Side-chain swaps in a nanobody designed against PqqD

The starting design was a 114-residue nanobody (VHH), modelled against PqqD, the peptide chaperone of pyrroloquinoline quinone biosynthesis, from a Nitrospirota bacterium. All structures and all effects of sequence changes were inferred by computation, and none was measured. Residues are numbered sequentially along each chain, without an antibody numbering scheme.

Target sequence: MDKDRCFIRDSSVSYRIIDDELIIIDPYRHKLLKLNDTGRAIWELLNGRHSVAQIIDILKEEFDTERETIEKDVCKFINSLNKREIIR

Starting nanobody: QVQLVESGGGLVQAEGSLRLSCLVSGDNFDDLILGWYRQAPGKQREFVARIYADGYKFYADSVRGRFTISKDNSKKTLYLQMGSLQPEDTAVYYCRLADYPPYWGQGTQVTVSS

The nanobody sat against a largely helical, acidic face of the target. In CDR2, R50 formed salt bridges with target E61 and E62, while Y52, D54, Y56 and F58 lay along the target helix spanning D37 to L45, with Y52 and F58 also reaching target E62. Framework residues Y37 and F47 met target E61 and E62, respectively. In CDR3, R96 paired with target E61, and D99 engaged a target loop at R49 and H50. Each candidate was made from, and compared with, the best design so far, called the working design.

(1) The first candidate carried Y52→V in CDR2. The tyrosine had rested against target A41, E44 and L45 and hydrogen-bonded to target E62. The swap was predicted to make the nanobody bind far worse, and it was not kept. No reliable pose emerged. Valine is short, branched and without a hydroxyl, so it probably could neither cover the helix surface nor reach the glutamate.

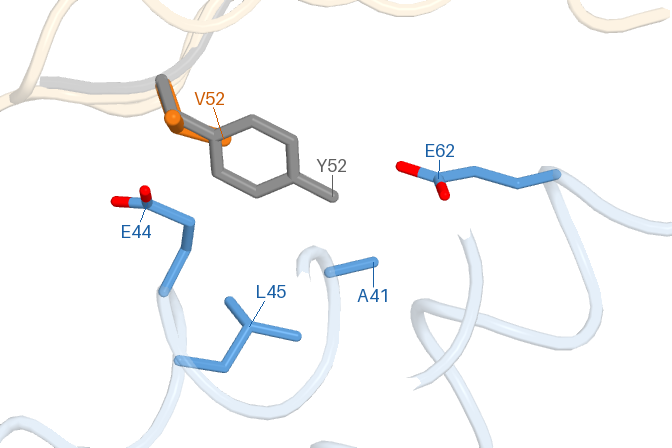
Y52→V laid onto the earlier design's pose beside target A41, E44, L45 and E62, with the old side chain in gray, the new one in orange and target residues in blue. Here and below, any dashes link polar atoms that lie close in one sampled model; only those that persist from model to model count as bonds in the text.

(2) D54→N replaced a CDR2 aspartate that formed a salt bridge with target R40 but also lay near the like charge of target E44. All told, the variant was predicted to bind no differently, and the working design stood. The asparagine hydrogen-bonded to target E44, and the salt bridge was gone. Losing an attraction while relieving a repulsion may have been a roughly even trade.

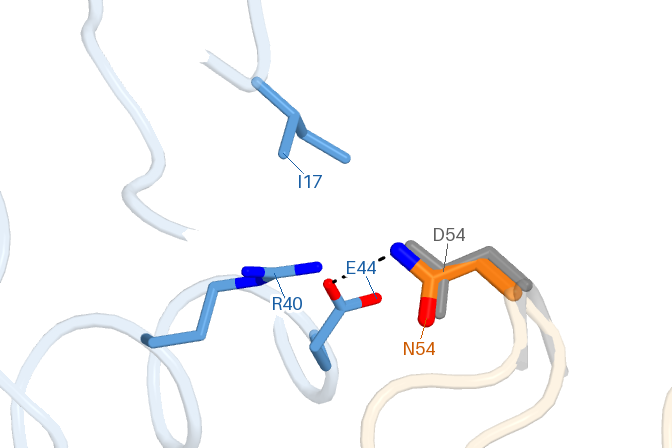
D54→N with target I17, R40 and E44.

(3) I33→V shortened a CDR1 residue that only grazed target L45 and H50. Against the target, the variant was predicted to perform on par with the working design, and it was set aside. The valine settled against target L45. Either branched hydrophobic side chain seemed adequate beside this leucine.

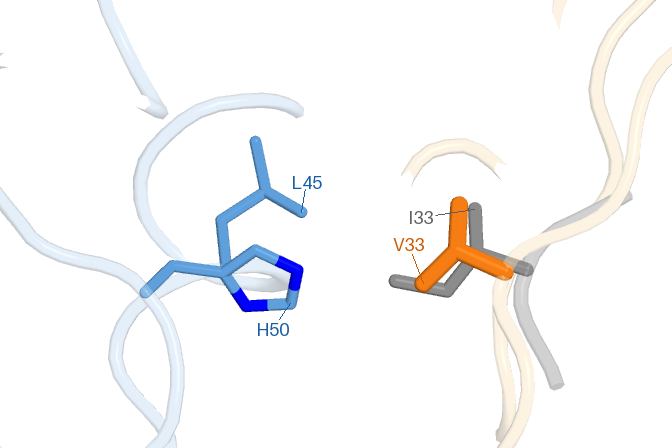
I33→V with target L45 and H50.

(4) R50→Y and F58→L were made together in CDR2. The arginine had paired with target E61 and E62, and the phenylalanine had lain against target D37, E62 and F63. The swaps were predicted to weaken binding and were dropped. The complex could not be modelled with confidence. Removing a positive charge beside the glutamates and shrinking an aromatic contact were both plausible costs, but their shares could not be separated.

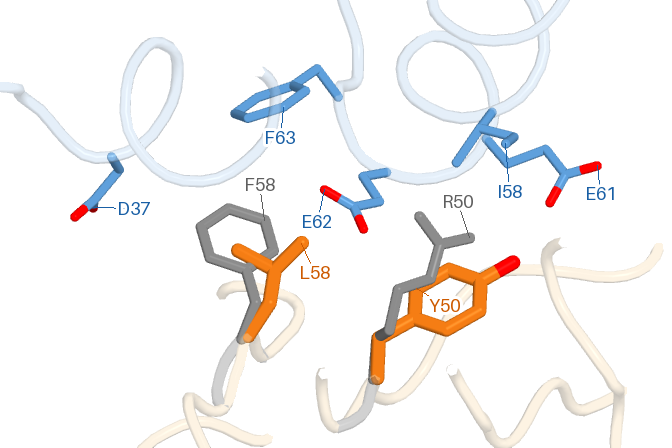
R50→Y and F58→L laid onto the earlier design's pose, with target D37, I58, E61, E62 and F63.

(5) Y52→T and Y56→N exchanged two CDR2 tyrosines for small polar residues. Y52 had bridged target A41, E44 and L45 to target E62, while Y56 had hydrogen-bonded to target D37 and leaned on target R40. Overall, this variant was expected to bind more weakly, and neither swap was retained. Its placement was uncertain. Much of the surface covering the target helix had probably been lost, although neither swap could be blamed individually.

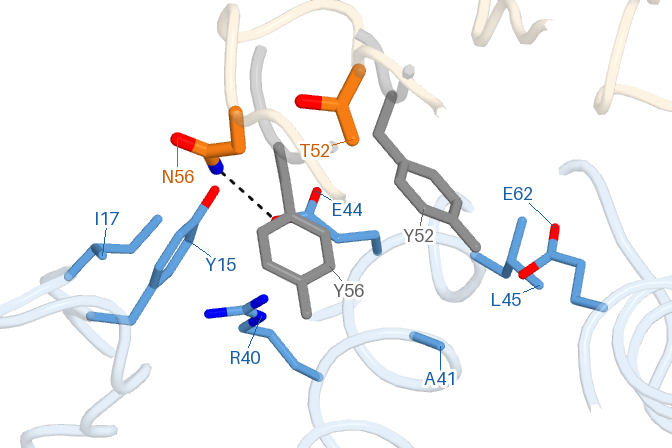
Y52→T and Y56→N with target Y15, I17, R40, A41, E44, L45 and E62.

(6) Y52→H put a smaller, polar ring in place of the tyrosine that covered target A41, E44 and L45 and bonded to target E62. The variant's predicted performance fell below that of the working design, which remained in place. No dependable binding geometry was found. Histidine can donate a hydrogen bond, but it may have been too short to do so here while also covering the helix.

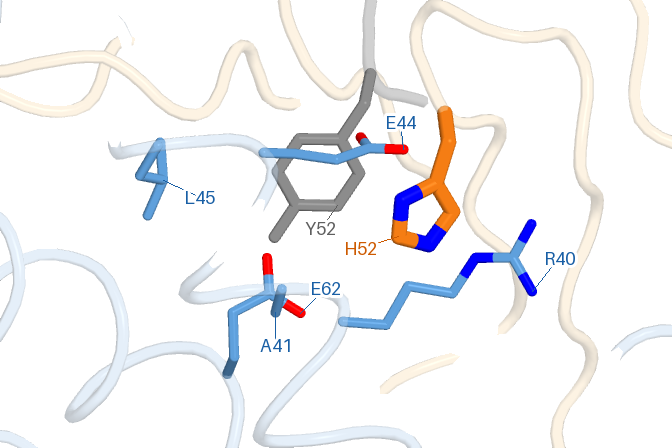
Y52→H with target R40, A41, E44, L45 and E62.

(7) Y52→F removed only the hydroxyl through which the tyrosine bonded to target E62, leaving the ring that had contacted target A41, E44 and L45. This swap made the nanobody a worse binder in the prediction and was discarded. The pose was unresolved. Because the ring was preserved, the result suggested that the hydroxyl itself mattered, most likely as a donor to the target carboxylate.

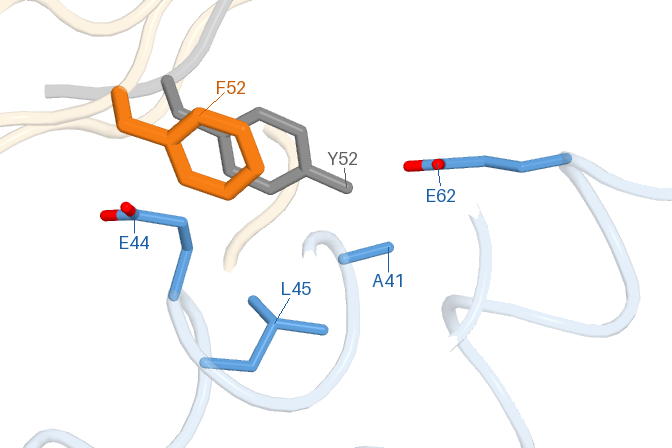
Y52→F with target A41, E44, L45 and E62.

(8) R50→K exchanged one basic residue for another at the CDR2 position that paired with target E61 and E62. On balance, predicted binding was about the same, and the arginine stayed. The lysine kept the salt bridge to target E62 but not to E61. Elsewhere, binder Y37 lost its hold on target E61, and binder D99 gave up its salt bridge to target R49 while coming to rest against target H50. A positive charge near target E62 was apparently sufficient, despite these rearrangements.

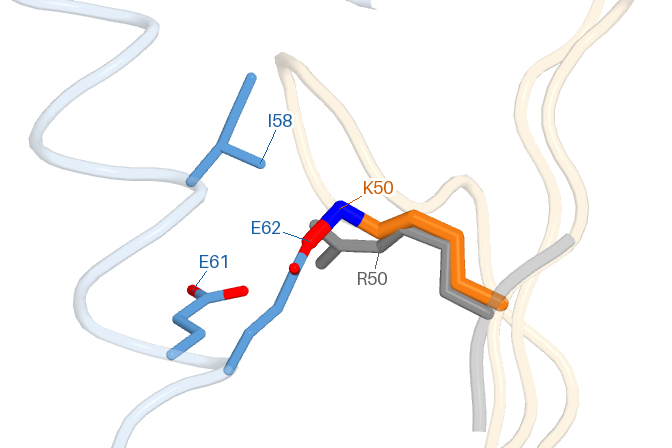
R50→K with target I58, E61 and E62.

(9) Y56→R replaced the CDR2 tyrosine that bonded to target D37 and lay against target R40. Against the target, the variant was computed to perform worse than the working design and was not pursued. It yielded no trustworthy pose. An arginine might in principle have paired with the aspartate, but it would also have brought a positive charge beside target R40, a possible reason for the loss.

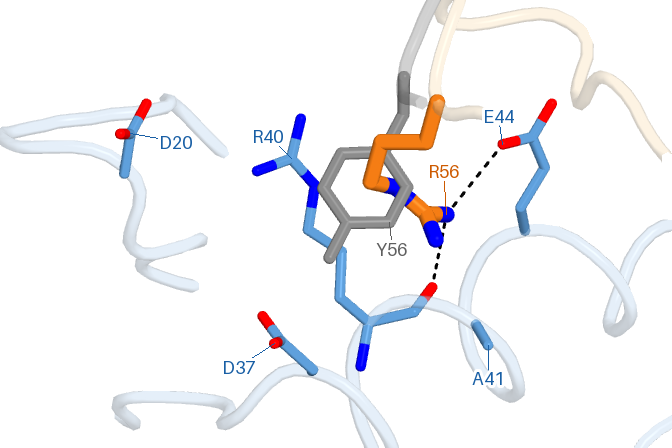
Y56→R with target D20, D37, R40, A41 and E44.

(10) D31→G removed a CDR1 side chain that made only glancing contact with target R49. The swap left predicted binding essentially unchanged and was not adopted. The glycine had no persistent contact with the target, consistent with a peripheral position whose side chain contributed little.

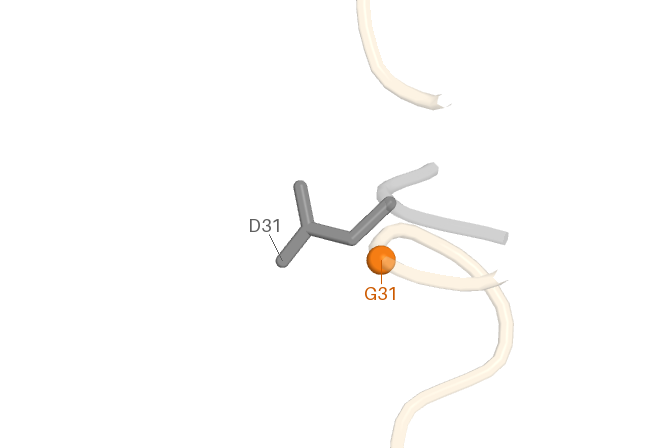
D31→G, with no target residue close enough to be drawn.

(11) Y52→R and F58→Y were combined in CDR2. Y52 had contacted target A41, E44, L45 and E62, and F58 had contacted target D37, E62 and F63. Taken together, the swaps gave a variant predicted to bind more weakly, and both were abandoned. No convincing complex was obtained. The earlier single swaps made the loss of Y52 a sufficient explanation, so little could be concluded about tyrosine at binder position 58.

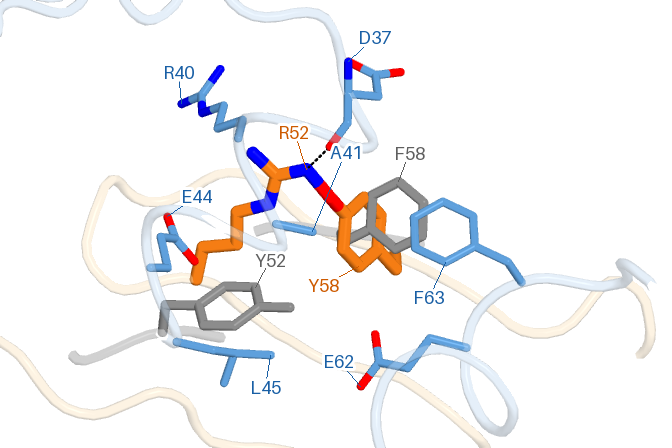
Y52→R and F58→Y with target D37, R40, A41, E44, L45, E62 and F63.

(12) Y100→W enlarged a CDR3 aromatic residue that had no lasting contact with the target. The variant was expected to perform about as well as the working design and did not replace it. The tryptophan also failed to engage the target consistently, so the larger ring appeared to add no useful surface.

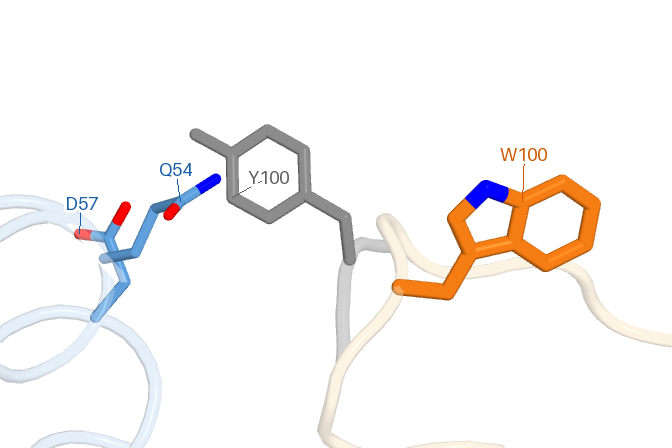
Y100→W with target Q54 and D57.

(13) D54→K reversed the charge of the CDR2 residue that paired with target R40 and sat near target E44. In the prediction, the swap made the nanobody bind no differently, and it was left behind. The lysine lay against target E44 and made a backbone hydrogen bond with it, but formed no salt bridge. Contact with target D37 shifted from binder F58 to binder Y56. With target residues of both signs nearby, either charge may have gained about as much as it lost.

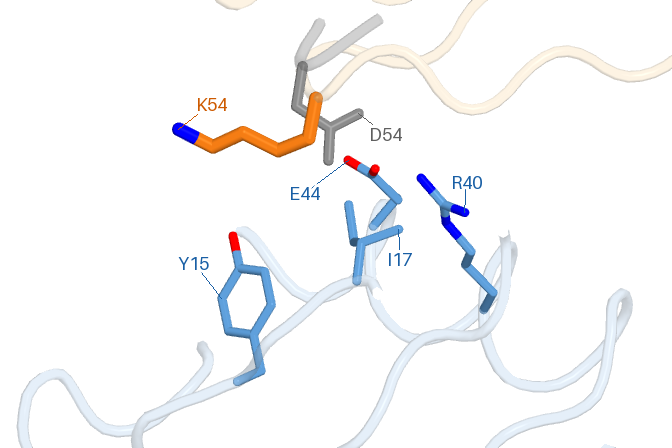
D54→K with target Y15, I17, R40 and E44.

(14) D54→S placed a small, neutral residue at the same position, where the aspartate had been attracted to target R40 and opposed by target E44. All told, the variant was predicted to bind more strongly, and it became the working design. The serine hydrogen-bonded to target E44, and binder D31 gained a backbone hydrogen bond with target R49. Relief of repulsion was unlikely to be the whole reason, since asparagine and lysine had also removed the negative charge without benefit. The compact hydroxyl side chain may simply have fitted better against the helix.

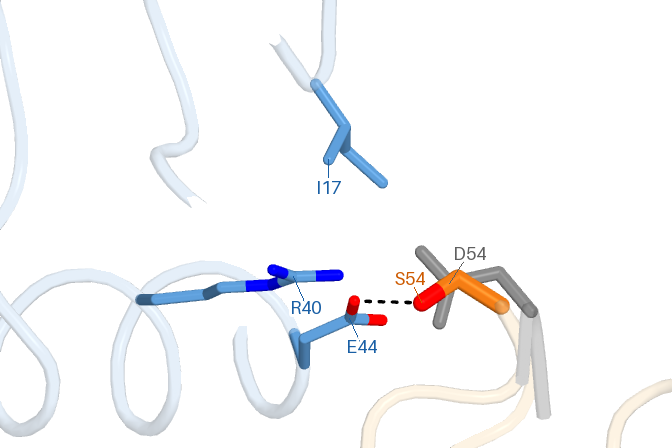
D54→S with target I17, R40 and E44.

(15) Y56→L in CDR2 and Y100→R in CDR3 were added to the design carrying S54. Y56 had bonded to target D37 and rested on target R40, and Y100 by now lay against target Q54. The variant was predicted to perform far better than the working design, and both swaps were carried forward. The leucine nestled against target D37, R40 and A41, while the arginine kept the contact with target Q54 and hydrogen-bonded to the backbone of target D4. Binder A53 and S54 gained backbone hydrogen bonds with target E44, binder R50 met target I58, and binder D31 lost its bond to target R49. Leucine may have let CDR2 sit closer to the helix, and arginine offered a long hydrogen-bond donor, but neither swap was tested alone.

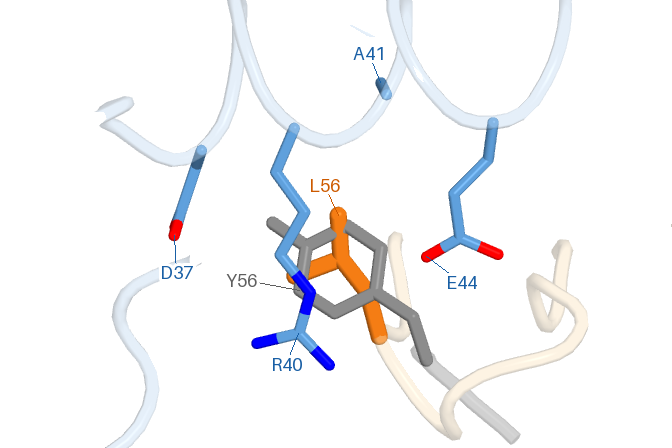
Y56→L with target D37, R40, A41 and E44.

(16) P101→Y changed a CDR3 proline that made no sustained contact with the target. The swap had no appreciable effect on predicted binding, and the proline was retained. The tyrosine likewise stayed clear of the target, suggesting that this position lay outside the interface.

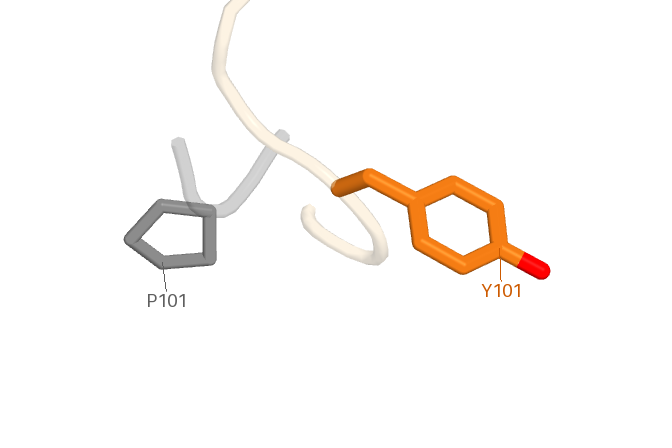
P101→Y, with the old binder laid onto the new pose and no target residue close enough to be drawn.

(17) Y52→K replaced the CDR2 tyrosine, which in the working design lay against target A41, E44, L45 and E62 and still hydrogen-bonded to E62. Overall, the variant was computed to bind far more weakly and was rejected. No credible pose was produced. Although acidic target residues were close, a flexible, charged chain probably could not stand in for a flat ring with a precisely placed hydroxyl.

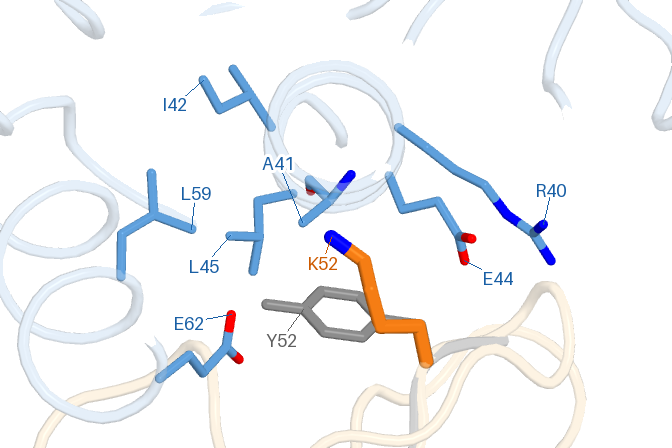
Y52→K laid onto the earlier design's pose, with target R40, A41, I42, E44, L45, L59 and E62.

(18) A98→E lengthened a CDR3 residue whose contact had been a backbone hydrogen bond with target H50. Against the target, the variant was predicted to outperform the working design, and it took its place. The glutamate preserved the backbone bond and added contact with target I58, although its charge lay near that of target E61. The added packing, presumably through its methylene groups, may have outweighed the repulsion. Nothing showed that the negative charge itself helped.

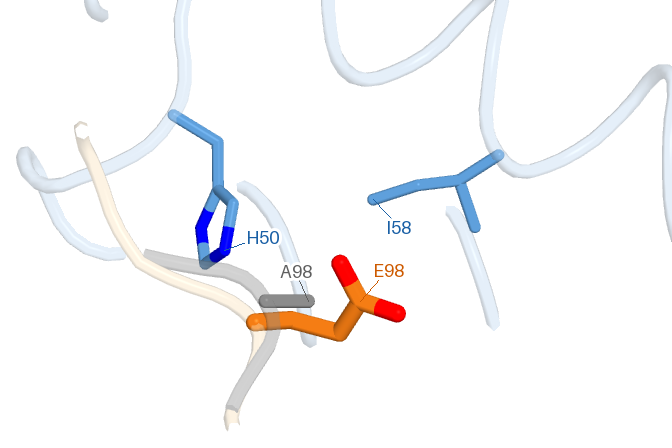
A98→E with target H50 and I58.

Candidate 18 was the best design overall, carrying D54→S, Y56→L, A98→E and Y100→R. It was predicted to bind far better than the starting design, and its interface was modelled with confidence. In this model, binder S54 hydrogen-bonded to target R40 as well as E44, and binder R100 lay against target C6 and Q54 without the earlier bond to target D4.

Final nanobody: QVQLVESGGGLVQAEGSLRLSCLVSGDNFDDLILGWYRQAPGKQREFVARIYASGLKFYADSVRGRFTISKDNSKKTLYLQMGSLQPEDTAVYYCRLEDRPPYWGQGTQVTVSS

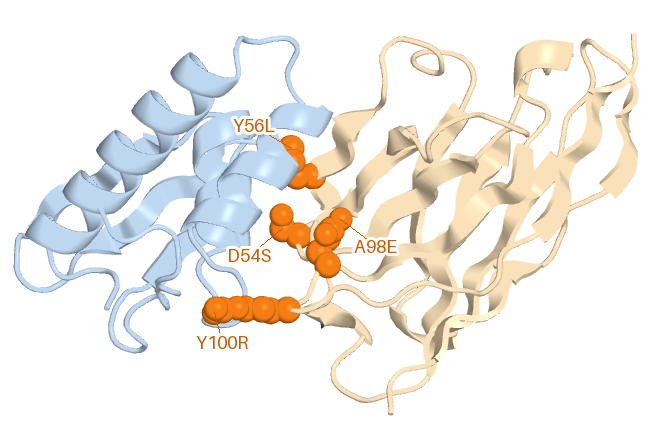
The whole final complex, with the target in pale blue, the binder in pale orange and the side chains that differ from the start as orange spheres.

The predictions favored a binder whose CDR2 covered the target helix from D37 to L45 while supplying hydrogen-bond donors and positive charge to target E61 and E62. The clearest preference was for tyrosine at binder position 52, with its ring on the helix and its hydroxyl on target E62. Position 50 accepted arginine or lysine, and position 54 did best with a small, neutral serine between target R40 and E44. Hydrophobic contact from binder L56 and F58 completed this patch, supported by framework Y37 and F47 at target E61, although the leucine was tested only alongside R100 and F58 was never changed alone. In CDR3, the favored design had a side chain at 98 long enough to reach target I58, an aspartate at 99 paired with target R49, and an arginine at 100 beside target Q54. The swaps tried at binder positions 31, 33 and 101 offered little. The predictions argued against replacing binder Y52, even with phenylalanine, against arginine at binder position 56 beside target R40, and against giving up the charge at binder position 50 together with the ring at 58.